# Swaps in a minibinder against a LigA subunit domain

The target is a bacterial protein containing the LigA subunit domain of the extradiol ring-cleavage dioxygenase LigAB.

Target sequence: MSQYQLSRLLRDIARDAETARRCHTELPAVLENYNLDEAEKDAVKNWSIPALYDMGINPLLLLTSSMAMGTDIRAYSAALKEKRSS

Starting binder: DDVEDLRQLLKRVERMDDFDPDDAIAYLEALAEAVPSYVKDPERRRRAFRRFKELKKIAKNSGSKSEVRRELIRFLEAELRQLEEAAAQ

In silico complex, binder last:
Amino acid sequence: MSQYQLSRLLRDIARDAETARRCHTELPAVLENYNLDEAEKDAVKNWSIPALYDMGINPLLLLTSSMAMGTDIRAYSAALKEKRSS
Amino acid sequence: DDVEDLRQLLKRVERMDDFDPDDAIAYLEALAEAVPSYVKDPERRRRAFRRFKELKKIAKNSGSKSEVRRELIRFLEAELRQLEEAAAQ
Repeated sequence: MSQYQLSRLLRDIARDAETARRCHTELPAVLENYNLDEAEKDAVKNWSIPALYDMGINPLLLLTSSMAMGTDIRAYSAALKEKRSS
Repeated sequence: DDVEDLRQLLKRVERMDDFDPDDAIAYLEALAEAVPSYVKDPERRRRAFRRFKELKKIAKNSGSKSEVRRELIRFLEAELRQLEEAAAQ
């Protein structure tokens, strides 16, 4: 159930620049619209690529939502390489 | 859906003003991780991975950021076209 809500949030971020902007300026208000558990909220608050990946987020969606959030692509790639080597 | 997600990624790459070769390599590596989520046919997966290796070589050896960006855009356009054709069947 939470994974569906988390995927819905990330898809909204990827497809709506205003939602992405609000995640930077008023994240708690954005999160009120989704039924996320505390681990999911922490992963979004910190934009933890390894945590989001481990929660089963579709890798293409994770990439597109991360780019919408302004994530450094080098940091993104490095985080995924680390997961694959473990 | 995968078509829309890939379409959004293409739009982002097309809007980039500058494209550092190290950023291009990181992008290609991120896309390689995503390929299994949107390409189901084993033959097409192998071709995509071969193309990624070629593009990484271009990124490492090219003195032209525009060449690297253009080649990445061409790759993404081909992937999107294939997904759109598969969805139409």

No binder here has been made or tested; all structures and binding effects are computed predictions.

1. Does swapping the binder's glutamate 33 to tryptophan and alanine 34 to methionine cost any binding? Prediction: yes, a great deal. In the starting baseline, on helix 2, Glu33 forms a salt bridge with target Arg84 and a hydrogen bond with target Tyr53, while Ala34 rests against target Pro59 and Leu60. The candidate has no reliable pose, perhaps because of the lost charge or added bulk.

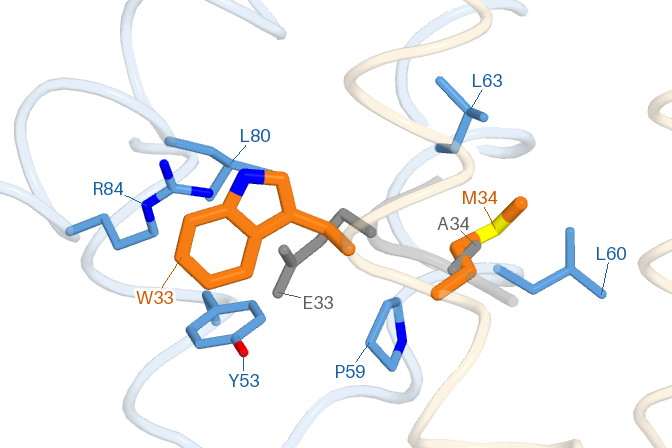
Glutamate 33 to tryptophan and alanine 34 to methionine near target Tyr53, Pro59, Leu60 and Arg84, with old side chains gray, new ones orange and target residues blue. The close-ups each come from a single predicted structure, whose polar contacts are dashed; the text goes by what most predictions agree on, which may be fewer bonds.

2. Do aspartate 1 to serine and tyrosine 27 to arginine enhance binding? Prediction: no, they reduce it sharply. Binder position 1 hardly reaches the target either way. On helix 2, Tyr27 covers target Met67 and Ile73, but arginine keeps only Ile73. A charged side chain probably suits this greasy patch poorly.

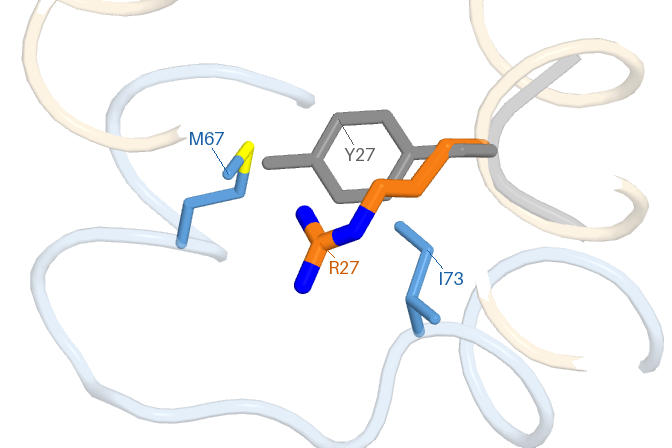
Tyrosine 27 to arginine beside target Met67 and Ile73.

3. If the baseline acquires leucine 9 to valine and alanine 26 to serine, which way does binding move? Prediction: downward, most likely. Leu9, on helix 1, nestles against target Leu63 and Thr64, which the shorter valine only grazes. Ser26 keeps alanine's contacts with target Ile73 and Arg74, so lost reach at position 9 is the likelier cause.

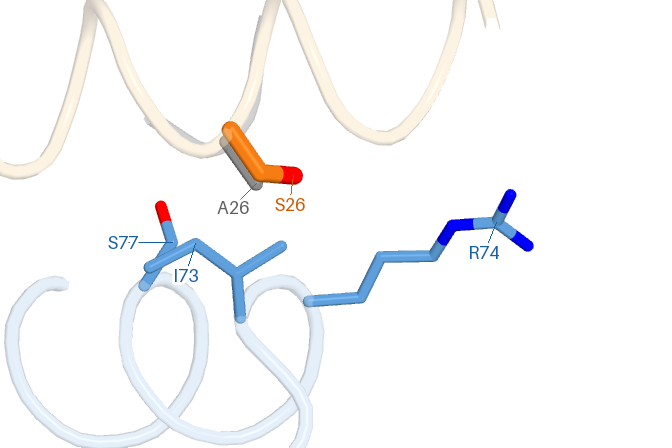
Alanine 26 to serine beside target Ile73, Arg74 and Ser77.

4. With leucine 9 to phenylalanine and alanine 34 to valine, is the binder stronger or weaker? Prediction: much weaker. No dependable pose emerges. Both swaps enlarge side chains facing the target's stretch from Pro59 to Thr64, suggesting crowding.

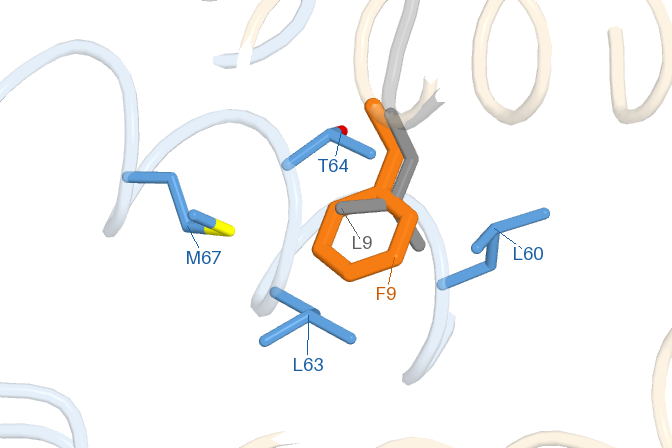
Leucine 9 to phenylalanine near target Leu60, Leu63, Thr64 and Met67.

5. Could you tell me whether aspartate 22 to glutamine and glutamate 33 to aspartate hurt the interaction? Prediction: no, it probably stays the same, and the baseline stands. Gln22, in a binder loop, still touches target Arg74. Asp33 loses the bond to target Tyr53 but keeps the salt bridge to target Arg84, which may matter more.

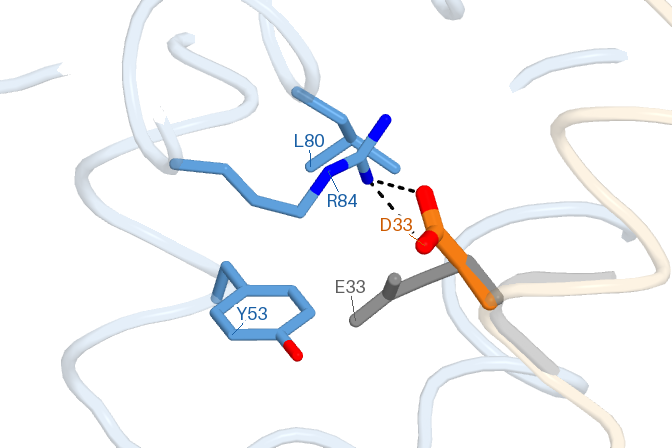
Glutamate 33 to aspartate near target Tyr53, Leu80 and Arg84.

6. Is lysine 11 to arginine best sorted as stronger, weaker or no change? Prediction: no change, so it is not kept. This helix 1 position stays positive and has no lasting target contact with either residue.

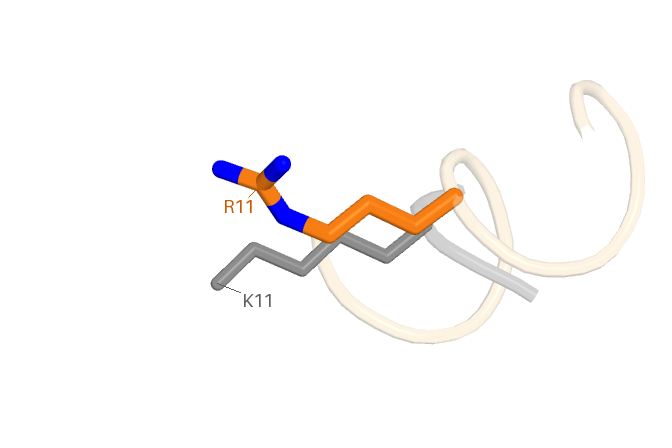
Lysine 11 to arginine, with no target residue close enough to draw.

7. Do glutamate 29 to methionine and glutamate 33 to threonine cost any binding? Prediction: yes, binding is lost. These helix 2 acids pair with target Lys81 and Arg84 and hydrogen-bond to target Ser77 and Tyr53. Their neutral replacements merely touch target Lys81 and Leu80, suggesting that this positive patch prefers an acidic partner.

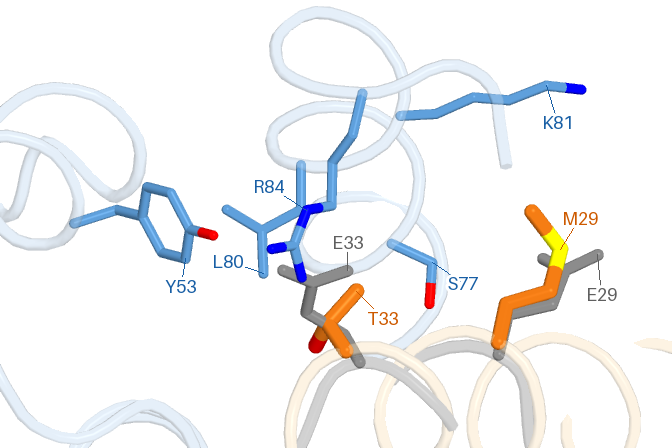
Glutamate 29 to methionine and glutamate 33 to threonine near target Tyr53, Ser77, Leu80, Lys81 and Arg84.

8. Do glutamate 4 to aspartate and glutamate 29 to aspartate enhance binding? Prediction: no, it is essentially unaltered, and neither is kept. Asp4, on helix 1, gains a salt bridge to target Arg15. Asp29 retains the one to target Lys81 but loses the bond to target Ser77. Gain and loss may cancel.

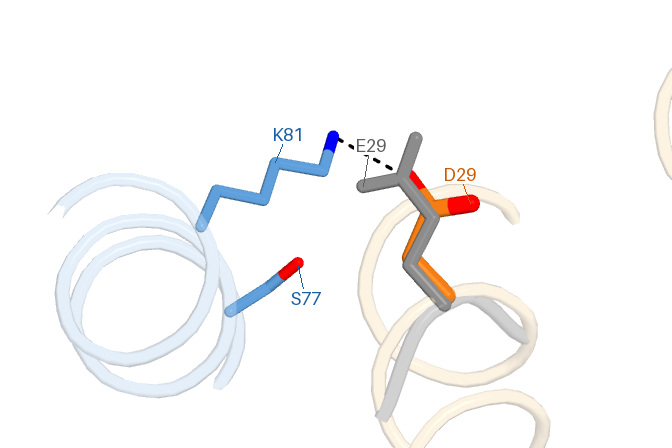
Glutamate 29 to aspartate beside target Ser77 and Lys81.

9. Suppose the baseline takes aspartate 5 to glutamate, leucine 9 to glycine, aspartate 23 to alanine and glutamate 33 to aspartate: where does binding go? Prediction: probably down. On helix 1, Glu5 gains a hydrogen bond to target Thr64 but drops the salt bridge to target Arg11, and Gly9 gives up leucine's packing. Ala23, in the loop, cannot pair with target Arg74. Asp33 still pairs with target Arg84 and was tolerated earlier, so the other swaps seem likelier causes.

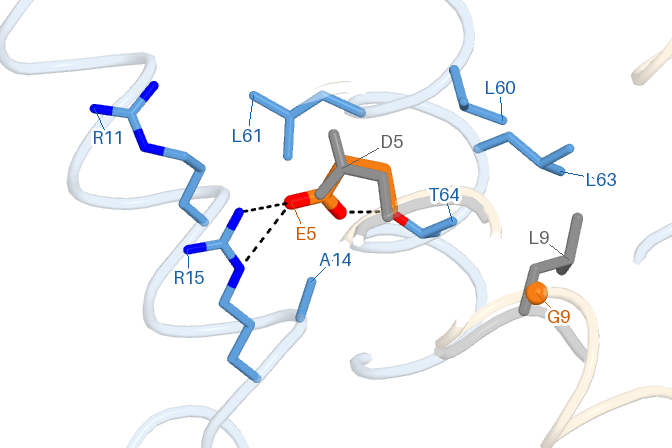
Aspartate 5 to glutamate and leucine 9 to glycine near target Arg11, Arg15, Leu60, Leu63 and Thr64.

10. Would leucine 6 to tryptophan, glutamine 8 to isoleucine, aspartate 20 to glutamate and alanine 30 to methionine make a stronger or weaker binder? Prediction: far weaker. Trp6 still meets target Leu60, Ile8 settles against target Ala14, Arg15 and Thr64, and Met30 adds target Ser77 to alanine's contacts with Leu63 and Tyr76. Glu20 loses a salt bridge to target Arg74. The contacts do not clearly explain so large a drop, though bulk may strain the fit.

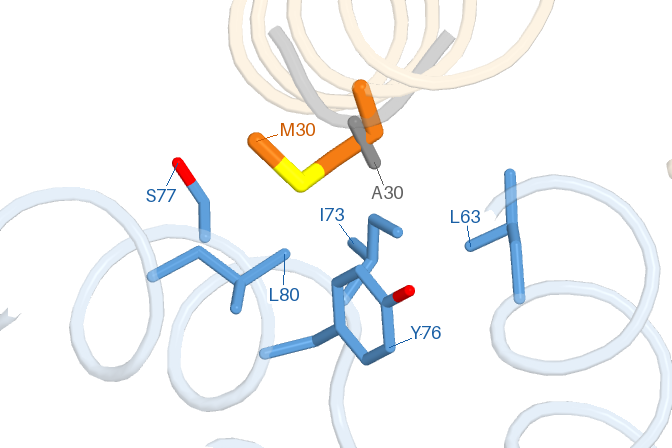
Alanine 30 to methionine among target Leu63, Ile73, Tyr76, Ser77 and Leu80.

11. Could you say whether aspartate 1 to serine, aspartate 20 to proline, leucine 31 to methionine and serine 37 to tryptophan hurt the interaction? Prediction: no, they should help, and this candidate becomes the baseline. Ser1 stays marginal, Pro20 gives up the salt bridge to target Arg74, and Met31 only brushes target Leu63. Trp37, on helix 2, keeps serine's contact with target Pro59 but not its hydrogen bond to target Asn58. Binder Asp5 now bonds to that asparagine, and binder Glu4 pairs with target Arg15. Helix 1 may sit better, but no single swap can be credited.

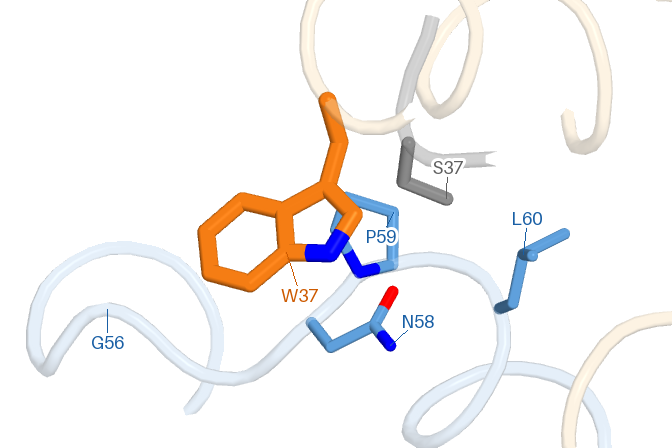
Serine 37 to tryptophan near target Gly56, Asn58, Pro59 and Leu60.

12. Which bin fits arginine 44 to phenylalanine with lysine 53 to alanine: stronger, weaker or no change? Prediction: stronger, and both swaps join the baseline. These helix 3 positions make no steady target contact before or after. Elsewhere, binder Leu9 shifts from target Leu63 to Leu60, and binder Gln8 from target Thr64 to Arg15. The benefit is presumably indirect.

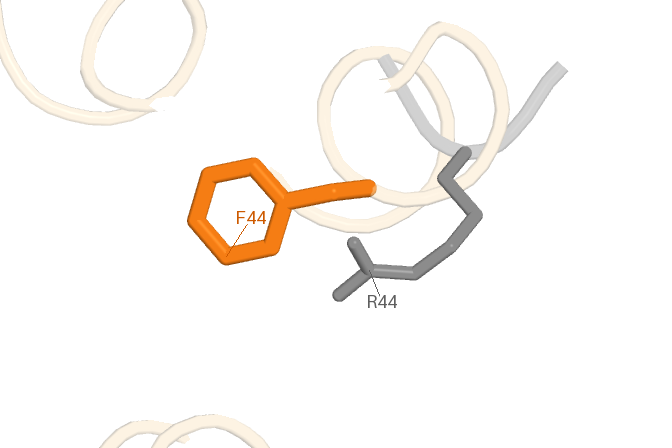
Arginine 44 to phenylalanine, with the old binder laid onto the new pose and no target residue close enough to draw.

13. Is there a binding cost to aspartate 5 to proline with alanine 30 to arginine? Prediction: yes, a heavy one, with no trustworthy pose. Proline cannot replace Asp5's bonds to target Arg11 and Asn58, and may distort helix 1. Arginine probably fits badly where little Ala30 meets target Leu63 and Tyr76.

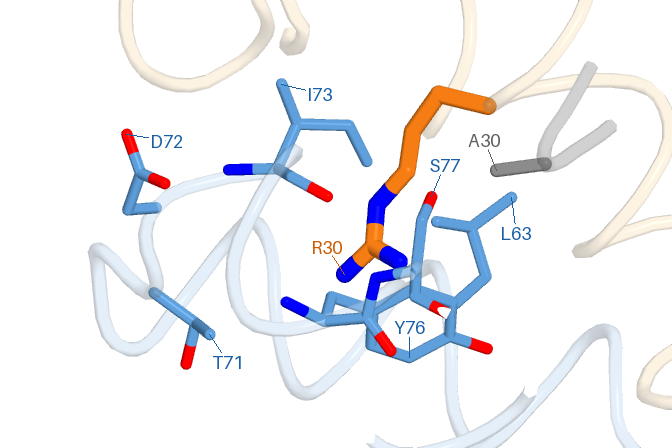
Alanine 30 to arginine near target Leu63, Ile73, Tyr76 and Ser77, with the candidate laid onto the baseline's pose.

14. Do glutamate 4 to aspartate and methionine 31 to isoleucine enhance binding? Prediction: no, they greatly reduce it. Asp4 loses a faint contact with target Arg15, Ile31 skims target Leu63 as methionine does, and binder Asp5 leaves target Leu61. These small changes do not explain the size of the loss.

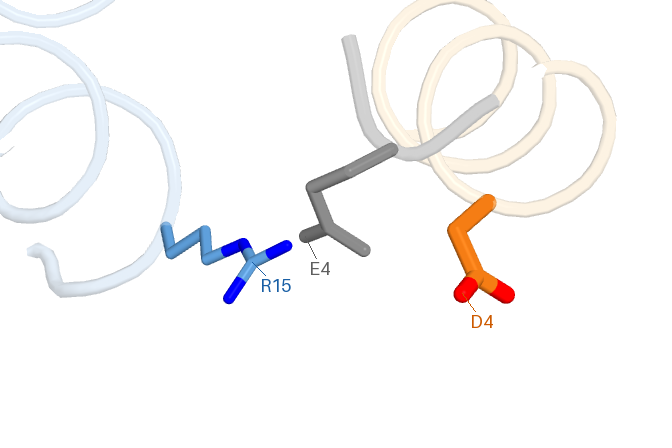
Glutamate 4 to aspartate near target Arg15.

15. If the baseline gains glutamate 4 to arginine and aspartate 5 to tyrosine, which way does binding move? Prediction: downward, most likely. Arg4 brings a positive charge close to target Arg11, while Tyr5 replaces the salt bridge to that residue with a hydrogen bond and packing. The target's arginines here seem to favor acids.

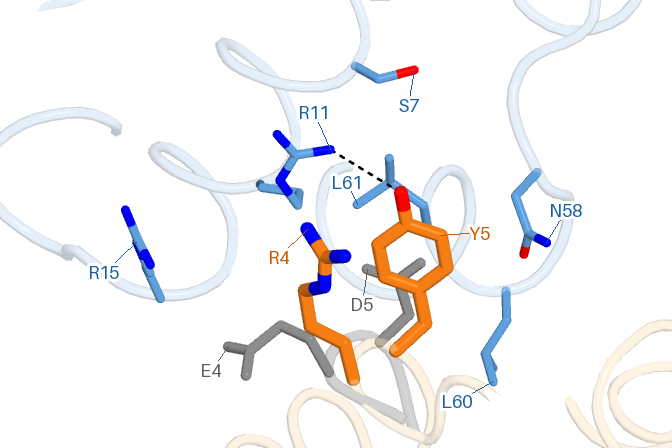
Glutamate 4 to arginine and aspartate 5 to tyrosine near target Arg11, Arg15, Asn58 and Leu60.

16. Does glutamine 8 to asparagine leave a stronger or weaker binder? Prediction: stronger, and it enters the baseline. The shorter side chain eases away from target Arg15. On helix 2, binder Ala26 moves from target Ile73 to Arg74, Ala30 gains target Ile73, and Met31 closes onto target Leu63. Trimming helix 1 may let its neighbor settle.

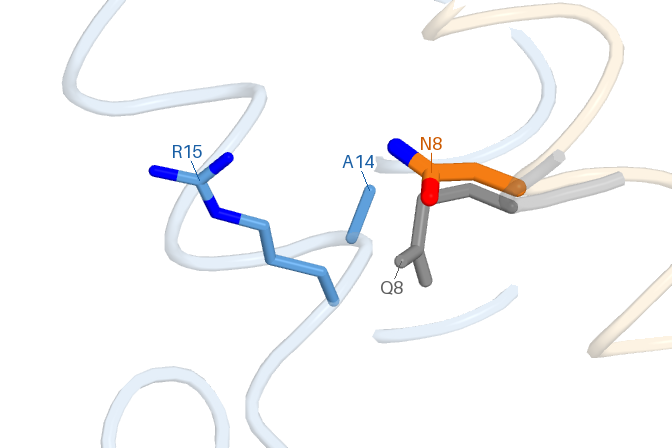
Glutamine 8 to asparagine beside target Ala14 and Arg15.

17. Could you tell me whether leucine 9 to isoleucine, tyrosine 27 to arginine, glutamate 29 to proline and glutamate 33 to phenylalanine hurt the interaction? Prediction: yes, likely severely. No convincing pose remains. The swaps alter residues that meet target Leu60 and Met67, remove the acid facing target Arg84 and put proline inside helix 2; any could contribute.

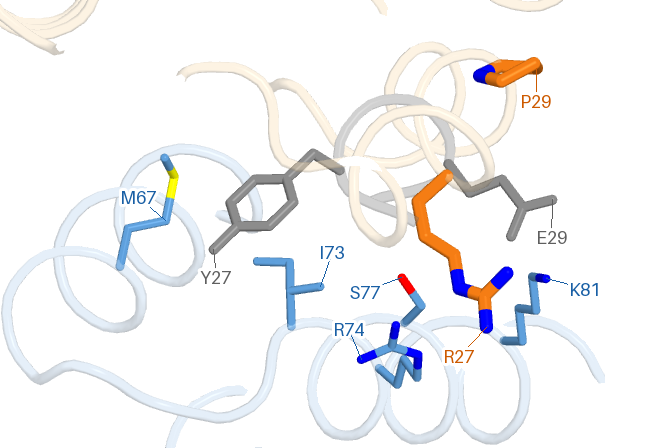
Tyrosine 27 to arginine and glutamate 29 to proline near target Met67, Ile73, Ser77 and Lys81, with the candidate laid onto the baseline's pose.

18. Should tyrosine 27 to valine, glutamate 29 to isoleucine, alanine 30 to glutamate and glutamate 33 to arginine be sorted as stronger, weaker or no change? Prediction: much weaker, without a credible pose. Binder Glu29 hardly touches the target by now. The likelier problems are losing the ring over target Met67, pushing an acid against target Ile73 and Tyr76, and facing target Arg84 with a like charge.

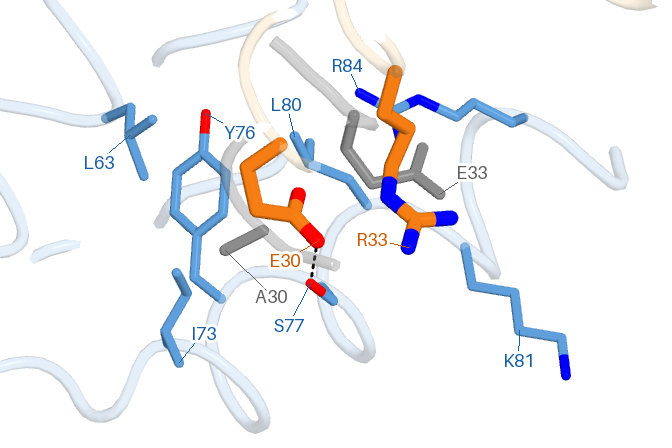
Alanine 30 to glutamate and glutamate 33 to arginine near target Ile73, Tyr76, Lys81 and Arg84.

19. Do tyrosine 27 to isoleucine and alanine 34 to serine cost any binding? Prediction: yes, a lot. Ile27, like arginine earlier, keeps target Ile73 but misses Met67. Ser34 gains a hydrogen bond to target Tyr76 but leaves target Leu60. The new bond apparently cannot repay the lost hydrophobic contact.

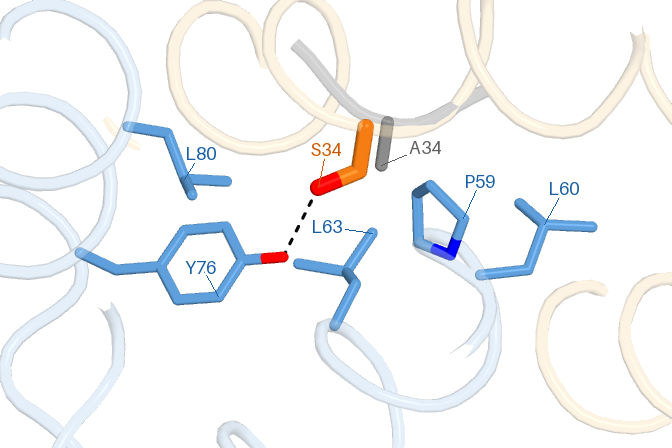
Alanine 34 to serine among target Pro59, Leu60, Leu63, Tyr76 and Leu80.

The best design is candidate 16, which also carries the swaps from candidates 11 and 12. It is predicted to bind far better than the start, with a confidently modelled interface.

Final binder: SDVEDLRNLLKRVERMDDFPPDDAIAYLEAMAEAVPWYVKDPEFRRRAFRRFAELKKIAKNSGSKSEVRRELIRFLEAELRQLEEAAAQ

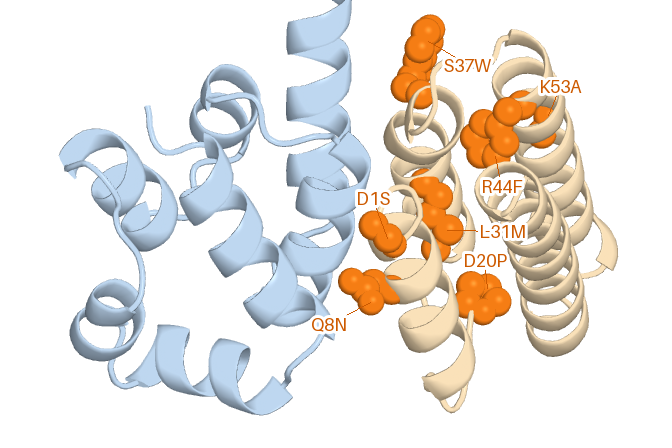
The final complex, with the target pale blue, the binder pale orange and side chains that differ from the start as orange spheres.

What does this target want from a binder? The predictions favor a close-fitting hydrophobic center flanked by acids, though most swaps come in groups, so individual preferences are inferred.

In the center, binder Leu6, Leu9, Met31 and Tyr38 cover target Leu60, Leu63 and Thr64, while binder Tyr27 spans target Met67 and Ile73. Small alanines at binder positions 30 and 34 let helix 2 lie close. Around them, binder Glu4, Asp5, Asp23 and Glu33 pair with target Arg15, Arg11, Arg74 and Arg84, respectively. Binder Trp37 ends up against that last arginine too, and position 8 does better with asparagine than glutamine.

The predictions disfavor resizing or reshaping binder Leu9, removing the ring at 27, putting larger or polar side chains at 30 and 34, and placing neutral or positive residues at 5 and 33.